# Nanobody design against PilT

The target was a Nostocales protein annotated as twitching motility protein PilT, possibly a single domain of it. The site was largely helical, with aromatic and aliphatic side chains among polar and charged ones.

Target sequence: MGIIDAIQGNRVYLDTNIWIYALEGYPEYFQDLTQLFQRITQGDLTAVTSELSLAEALVKPFQNQNLRQQQIYKQFISNSKNLSVISISRDILIEASQLRANVNIKLPDAIHAATAKLTLCSTFLTNDKRFQSVPNISVVLLSQTYSP

Starting nanobody: DVQLVESGGGLVNPGGSLRLSCAASGRGFSTHNSGWFRQAPGKEREFVVAINYVGLTLDAVSLEGRFTISRDNAKNTVYLQINSLRPEDTAVYYCASARASRDVDFLDEESYDYWGQGTLVTVSS

The predicted pose of the binder on its target:
């Protein structure tokens, strides 16, 4: 069973760890992520993420003074035909606060969930099980679609 | 074991465009990182552009975006689109690939295991 079989609809939210796995090359996810990004490139899926994903992904490359990784993340996590990188708006912050009032998740995770909800993503792709407690979001865990 | 064959080289006028193809045979090419390098007469081979296994592309900053890489996994083929050709672009162009792995330096020739024979692009003066 692959990731494509688990994704519902045609709009998928990618949280920060999905970008890290794809760009830093985690072998256990190569096949699933290749299929995912092929569908996005072909236009069969539309991907959504937050500018927060860029901020979270850049920390390690800055700490390591890795200029090439910094360039890769800045270039890959940017708006394109089938990828929307959403600014953190006031409406997103208000929704994130409401989620945190009812679900035990940290503010960065709530911003991701709020962004997915307000952009009407049909699937939320992550490896963090805590997103499963967020109401009205269809969560897919990448580790549970993994086929060794 | 992947074998790479470049095609599409030839003589072009300055300001023209050219598309090179790199056809791969073998299994697993869709999970490879691929790149284009070039070697002008009397110079060392240099990085031009790369595409990773998920489709992220990187180019040499000095080439000012004139070089675009793309991939068609259904055809096991990687392409190089060269626009606004200049005489200094005259070189043998090489396709390279390697299976994706952690912490890859895409710009480093040592990161690529498979290489084509090269195709010559000549830009007339």
């Amino acid at each position: 069973m692959g990731i494509i079989d688990a994704i519902q609809g045609n709009r998928v939210y990618l949280d920060t760890n999905i970008w890290i796995y794809a760009l830093e090359g985690y072998p256990e996810y190569f096949q699933d992520l290749t299929q995912l990004f092929q569908r996005i490139t072909q236009g069969d899926l539309t991907a959504v993420t937050s500018e927060l994903s860029l901020a979270e992904a850049l920390v390690k490359p800055f700490q390591n003074q890795n200029l090439r990784q910094q360039q890769i993340y800045k270039q890959f996590i940017s708006n394109s035909k089938n990828l929307s990188v959403i600014s953190i708006s006031r409406d997103i912050l208000i929704e994130a606060s409401q989620l945190r009032a009812n679900v035990n998740i940290k503010l960065p995770d709530a911003i991701h969930a709020a962004t997915a909800k307000l952009t009407l993503c049909s699937t939320f792709l992550t490896n963090d099980k805590r997103f499963q407690s967020v109401p009205n979001i269809s969560v897919v865990l990448l580790s549970q679609t993994y086929s060794p | 074991d992947v074998q790479l064959v470049e095609s599409g080289g030839g003589l072009v006028n300055p300001g023209g465009s050219l598309r090179l193809s790199c056809a791969a045979s073998g299994r697993g090419f869709s999970t490879h990182n691929s790149g284009w390098f070039r070697q002008a007469p009397g110079k060392e081979r240099e990085f031009v552009v790369a595409i990773n296994y998920v489709g992220l592309t990187l180019d040499a900053v000095s080439l000012e975006g004139r070089f675009t890489i793309s991939r068609d996994n259904a055809k096991n083929t990687v392409y190089l689109q060269i626009n606004s050709l200049r005489p200094e672009d005259t070189a043998v162009y090489y396709c390279a690939s390697a299976r994706a792995s952690r912490d890859v330096d895409f710009l480093d020739e040592e990161s690529y295991d498979y290489w084509g024979q090269g195709t010559l692009v000549t830009v007339s003066s």

Every structure and binding outcome here was computed, and none was measured. Numbering runs sequentially along each chain, without an antibody scheme. Each candidate was made from, and compared with, the parent sequence, meaning the best design up to that point.

## 1. S30G/T31Y

S30G/T31Y plainly improved predicted binding and was carried forward. In CDR1, T31 had made no steady contact, whereas Y31 packed against target F30, Q31 and T34. G30 gave up a marginal touch on T34. The aromatic ring's reach probably helped, though neither mutation was tried alone.

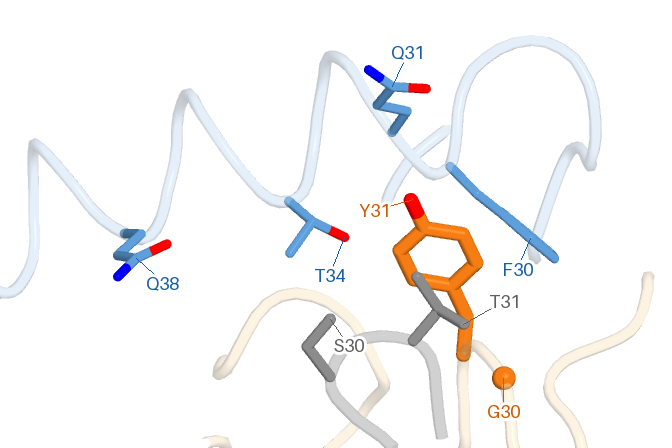
T31Y and S30G near target F30, Q31 and T34, with old side chains gray, new ones orange and the target blue. Here and below, any dashes link polar atoms that lie close in one sampled model; the description keeps to bonds found in a majority of the models.

## 2. Y31R/L107N

Variant Y31R/L107N showed a large predicted loss in affinity. R31 kept target F30 but lost Q31 and T34, suggesting arginine replaced the flat ring poorly. In CDR3, N107 preserved the leucine's packing and added a backbone hydrogen bond to target R68, while binder Y53 lost its hold on A22.

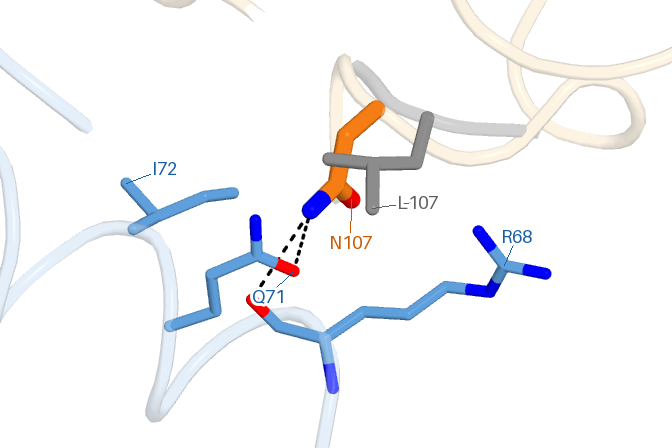
L107N beside target R68, Q71 and I72.

## 3. N52Y/V54L/A100P/L107T

Much weaker binding was computed for N52Y/V54L/A100P/L107T, with no reliable docking arrangement. In the parent, N52 hydrogen-bonded to the backbone of target A22, and V54 lay against L33, T34 and F37. Larger side chains may have crowded this CDR2 region, but the CDR3 mutations could also have been responsible.

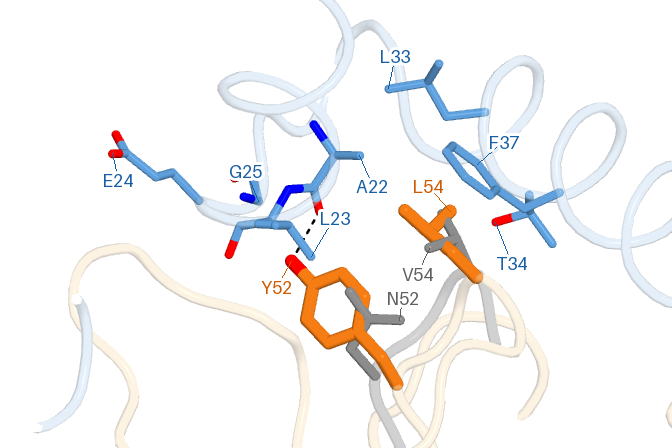
V54L and N52Y near target A22, L33 and F37.

## 4. L56R/T57V

With L56R/T57V, the binder was predicted to bind far less tightly. L56 had packed against target W19, L23, F37 and F76. Arginine lost W19 and L23, and its hydrogen bonds to the F76 and S78 backbone apparently did not compensate. Binder position 57 remained peripheral.

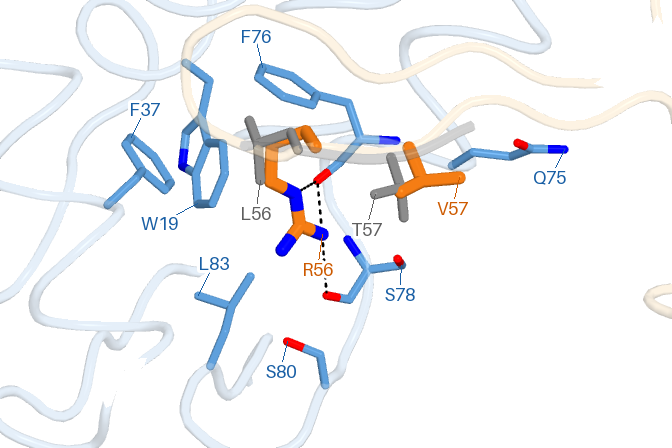
L56R and T57V near target W19, F37 and F76.

## 5. Y53W/D103K

Y53W/D103K left predicted binding about unchanged and was not kept. W53 retained the tyrosine's contacts with target A22, G25 and F30 and added L33, but lost the hydrogen bond to Y21's backbone. K103 removed a negative charge near target E24, along with a backbone hydrogen bond to it. Gains and losses may have cancelled.

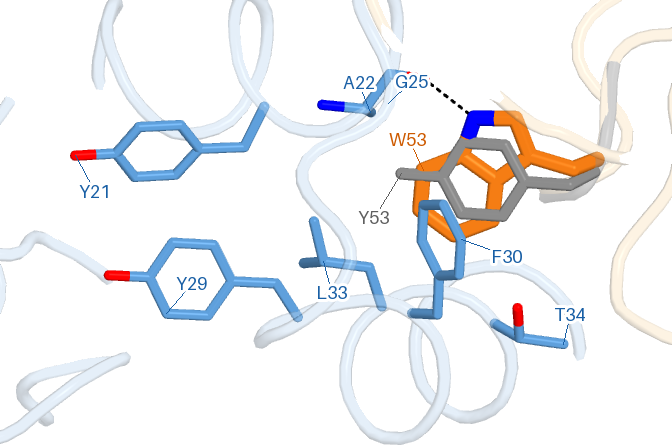
Y53W beside target Y21, A22, F30 and L33.

## 6. Y53H/V54W/A100V/F106W

Variant Y53H/V54W/A100V/F106W suffered a large predicted drop in affinity and could not be placed with confidence. It shrank the ring at 53 and enlarged the side chains facing target F37, F30 and I72. Crowding was plausible, but no new contacts were available to show it.

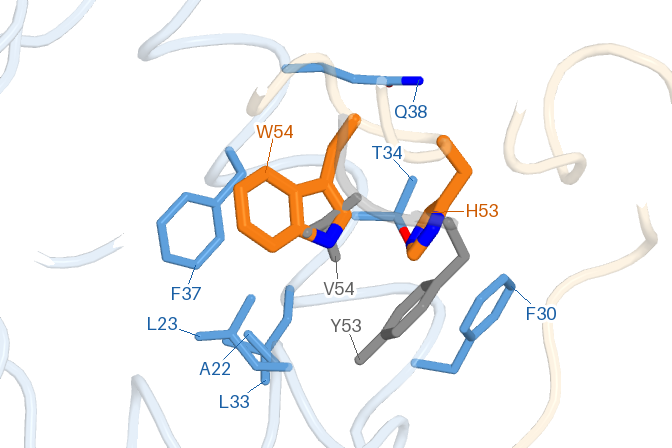
V54W and Y53H near target A22, F30 and F37.

## 7. V104F/F106H

Much tighter binding was computed for V104F/F106H, which became the parent sequence. V104 had lacked steady contacts, and F104 only grazed target Q69 and I72. Binder position 106 shifted its packing from I72 to F76. Elsewhere, binder N52 reached F76 and D108 formed a salt bridge with R68. These modest changes did not fully explain the size of the gain.

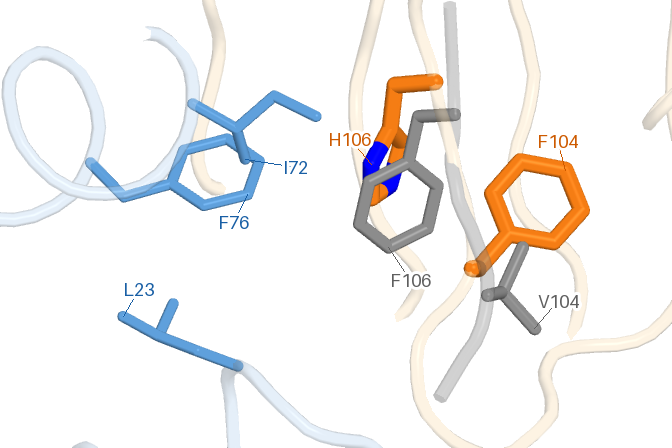
F106H and V104F near target L23, I72 and F76.

## 8. Y53L/D59P

With Y53L/D59P, the binder was expected to bind far less tightly, and no dependable complex emerged. Leucine lacked the ring and hydroxyl that Y53 had presented to target Y21, A22 and F30. Proline, having no backbone NH, may also have disrupted the hydrogen bond from binder D59's backbone to target Q75.

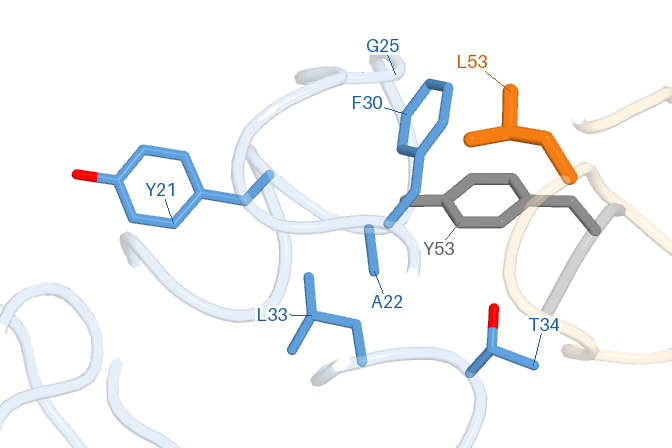
Y53L near target Y21, A22 and F30.

## 9. L56R/S101M

L56R/S101M greatly weakened predicted binding. R56 again lost target W19 while hydrogen-bonding to F76, S78 and now S80. M101, like the serine, only skimmed the target. The likelier cause was therefore a charged group replacing leucine among aromatic rings.

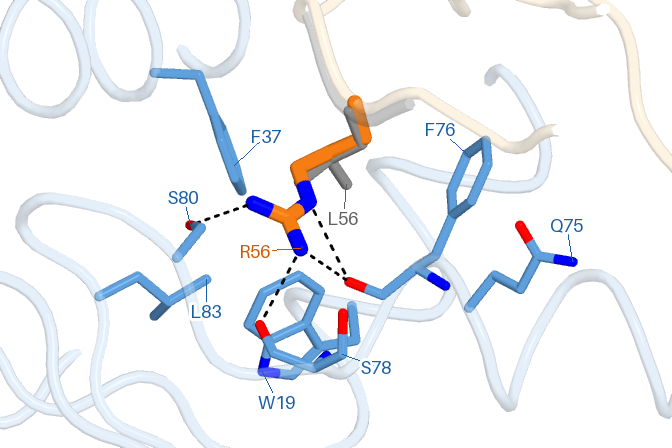
L56R near target W19, F76, S78 and S80.

## 10. V54I/L56Q

Variant V54I/L56Q gave a steep predicted loss in affinity. I54 kept the valine's contacts with target L33 and F37. Q56 bonded to F76's backbone but lost W19, as arginine had. Even an uncharged polar side chain thus seemed a poor substitute for leucine.

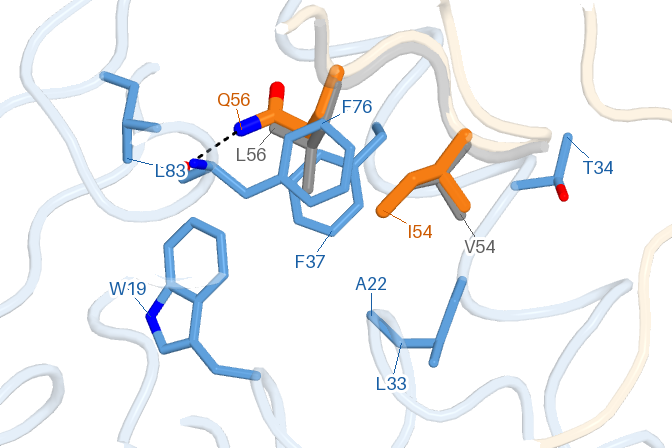
L56Q and V54I near target W19, L33, F37 and F76.

## 11. S34V/S101R/D103G/L107F

Plainly tighter binding was computed for S34V/S101R/D103G/L107F, and all four were carried forward. F107 extended the leucine's packing on target R68 and I72 to Q71. G103 kept a backbone hydrogen bond to target E24 without aspartate's like charge. Binder V34 made no steady contact, R101 stayed marginal, and D108 lost its salt bridge. Broader packing and reduced repulsion may both have contributed.

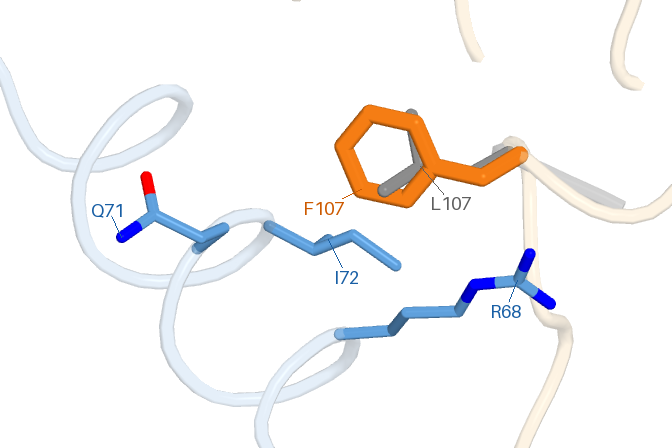
L107F beside target R68, Q71 and I72.

## 12. Y31R/Y53R/G103L/D105E

With Y31R/Y53R/G103L/D105E, the binder was predicted to hold the target far less tightly, in a shifted position. R31 lost steady contact, and R53 left target Y21, A22, G25 and F30 for T34. L103 moved from E24 to A22 and F37, while E105 lost the salt bridge to R68. Removing several anchors together probably let the binder slide.

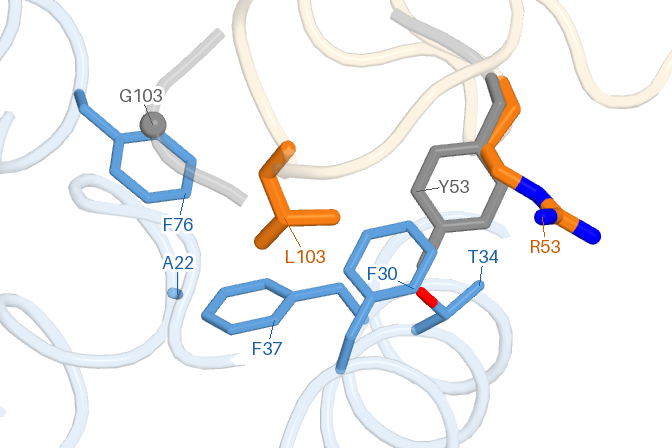
Y53R and G103L near target A22, T34 and F37, with the old binder superimposed on the new pose.

## 13. Y31E/V54I/F104H/D105N

Y31E/V54I/F104H/D105N sharply reduced predicted binding. E31 lost target Q31, I54 traded L33 for A22, and H104 remained marginal. Neutral N105 still touched target R68 but could not form a salt bridge. Binder N52 and Y53 also lost their hydrogen bonds to the target backbone, so the damage looked widespread.

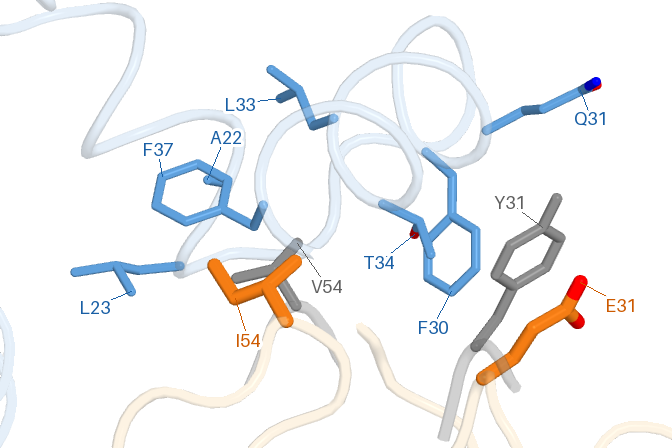
V54I and Y31E near target A22, F30, Q31 and L33.

## 14. Y53I/T57S

Variant Y53I/T57S showed a large computed loss in affinity. I53 kept target F30 and gained a backbone hydrogen bond to T34, but lost Y21, A22 and G25. Binder L56 also slipped off W19. Since position 57 stayed peripheral, the missing aromatic ring was the likelier cause.

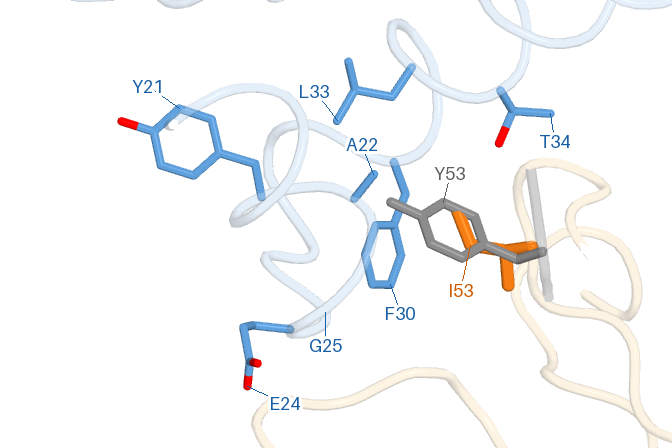
Y53I near target Y21, A22, F30 and T34.

## 15. Y53I/D108E

Much weaker binding was computed for Y53I/D108E, this time without a trustworthy bound structure. D108 had only brushed target R68, and glutamate preserved its charge. Suspicion again fell on replacing tyrosine with a shorter, branched side chain.

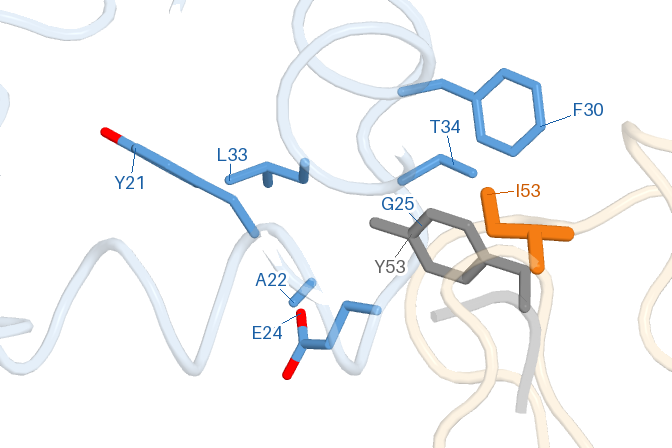
Y53I beside target Y21, A22, G25 and F30.

## 16. Y31L/D105Q

With Y31L/D105Q, the binder was expected to bind much less tightly. L31 kept target F30 but lost Q31, suggesting that hydrophobicity alone could not replace tyrosine. Q105 lost both the packing and the salt bridge with target R68. Either change could have mattered.

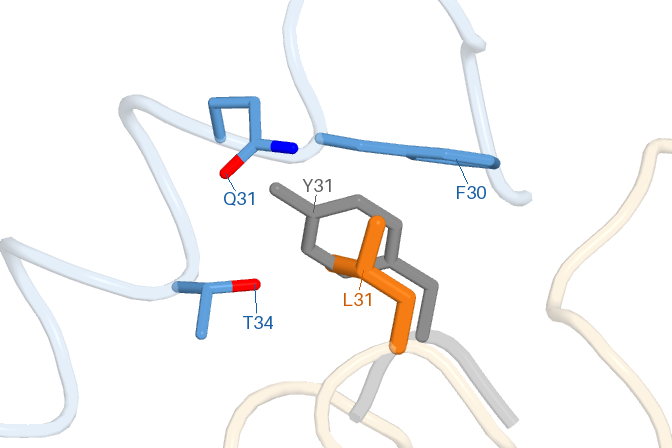
Y31L near target F30, Q31 and T34.

## 17. D59L/R102K/G103D/D105F

D59L/R102K/G103D/D105F greatly weakened predicted binding. L59 lost the backbone hydrogen bond to target Q75, while K102 kept arginine's packing on Y26. D103 restored a negative charge near target E24 and lost its hydrogen bond there. F105 left R68 for F76, and a renewed salt bridge from binder D108 to R68 apparently could not offset these losses.

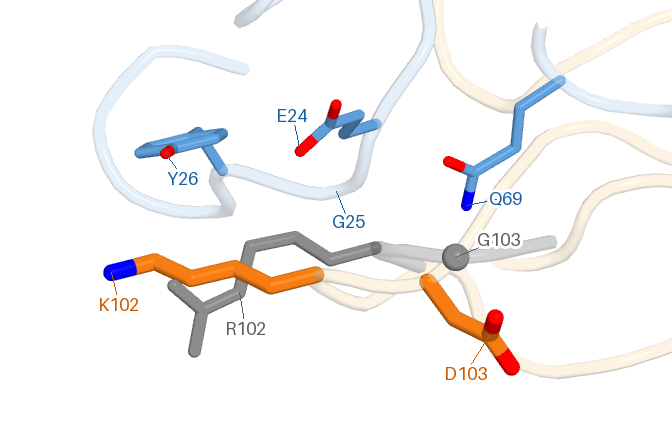
R102K and G103D near target E24, G25 and Y26.

## The final design and what the target favored

Candidate 11 was the best overall, with a confidently modelled interface and far stronger predicted binding than the starting nanobody. It carried S30G/T31Y/S34V/S101R/D103G/V104F/F106H/L107F.

Final sequence: DVQLVESGGGLVNPGGSLRLSCAASGRGFGYHNVGWFRQAPGKEREFVVAINYVGLTLDAVSLEGRFTISRDNAKNTVYLQINSLRPEDTAVYYCASARARRGFDHFDEESYDYWGQGTLVTVSS

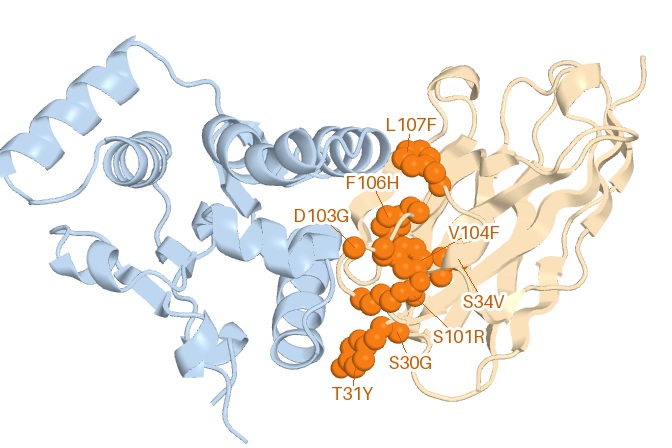
The final complex, with the target pale blue, the binder pale orange and side chains changed from the start as orange spheres.

The predictions favored large aromatics around target F30: tyrosine at binder position 31, and tyrosine or apparently tryptophan at 53. Beside them, binder N52 bonded to the target's A22 backbone, compact V54 covered L33 and F37, and hydrophobic L56 met W19, F37 and F76. Binder L58 and D59's backbone engaged target Q75.

In CDR3, the favored set was F104, H106 and F107 around target I72, glycine at 103 beside E24, and aspartate at 105 paired with R68.

Because mutations always came in groups, individual preferences remain inferences. The predictions argued against polar residues at binder 56, smaller or non-aromatic replacements at 31 and 53, extra bulk at 54, and replacing D105, even with glutamate.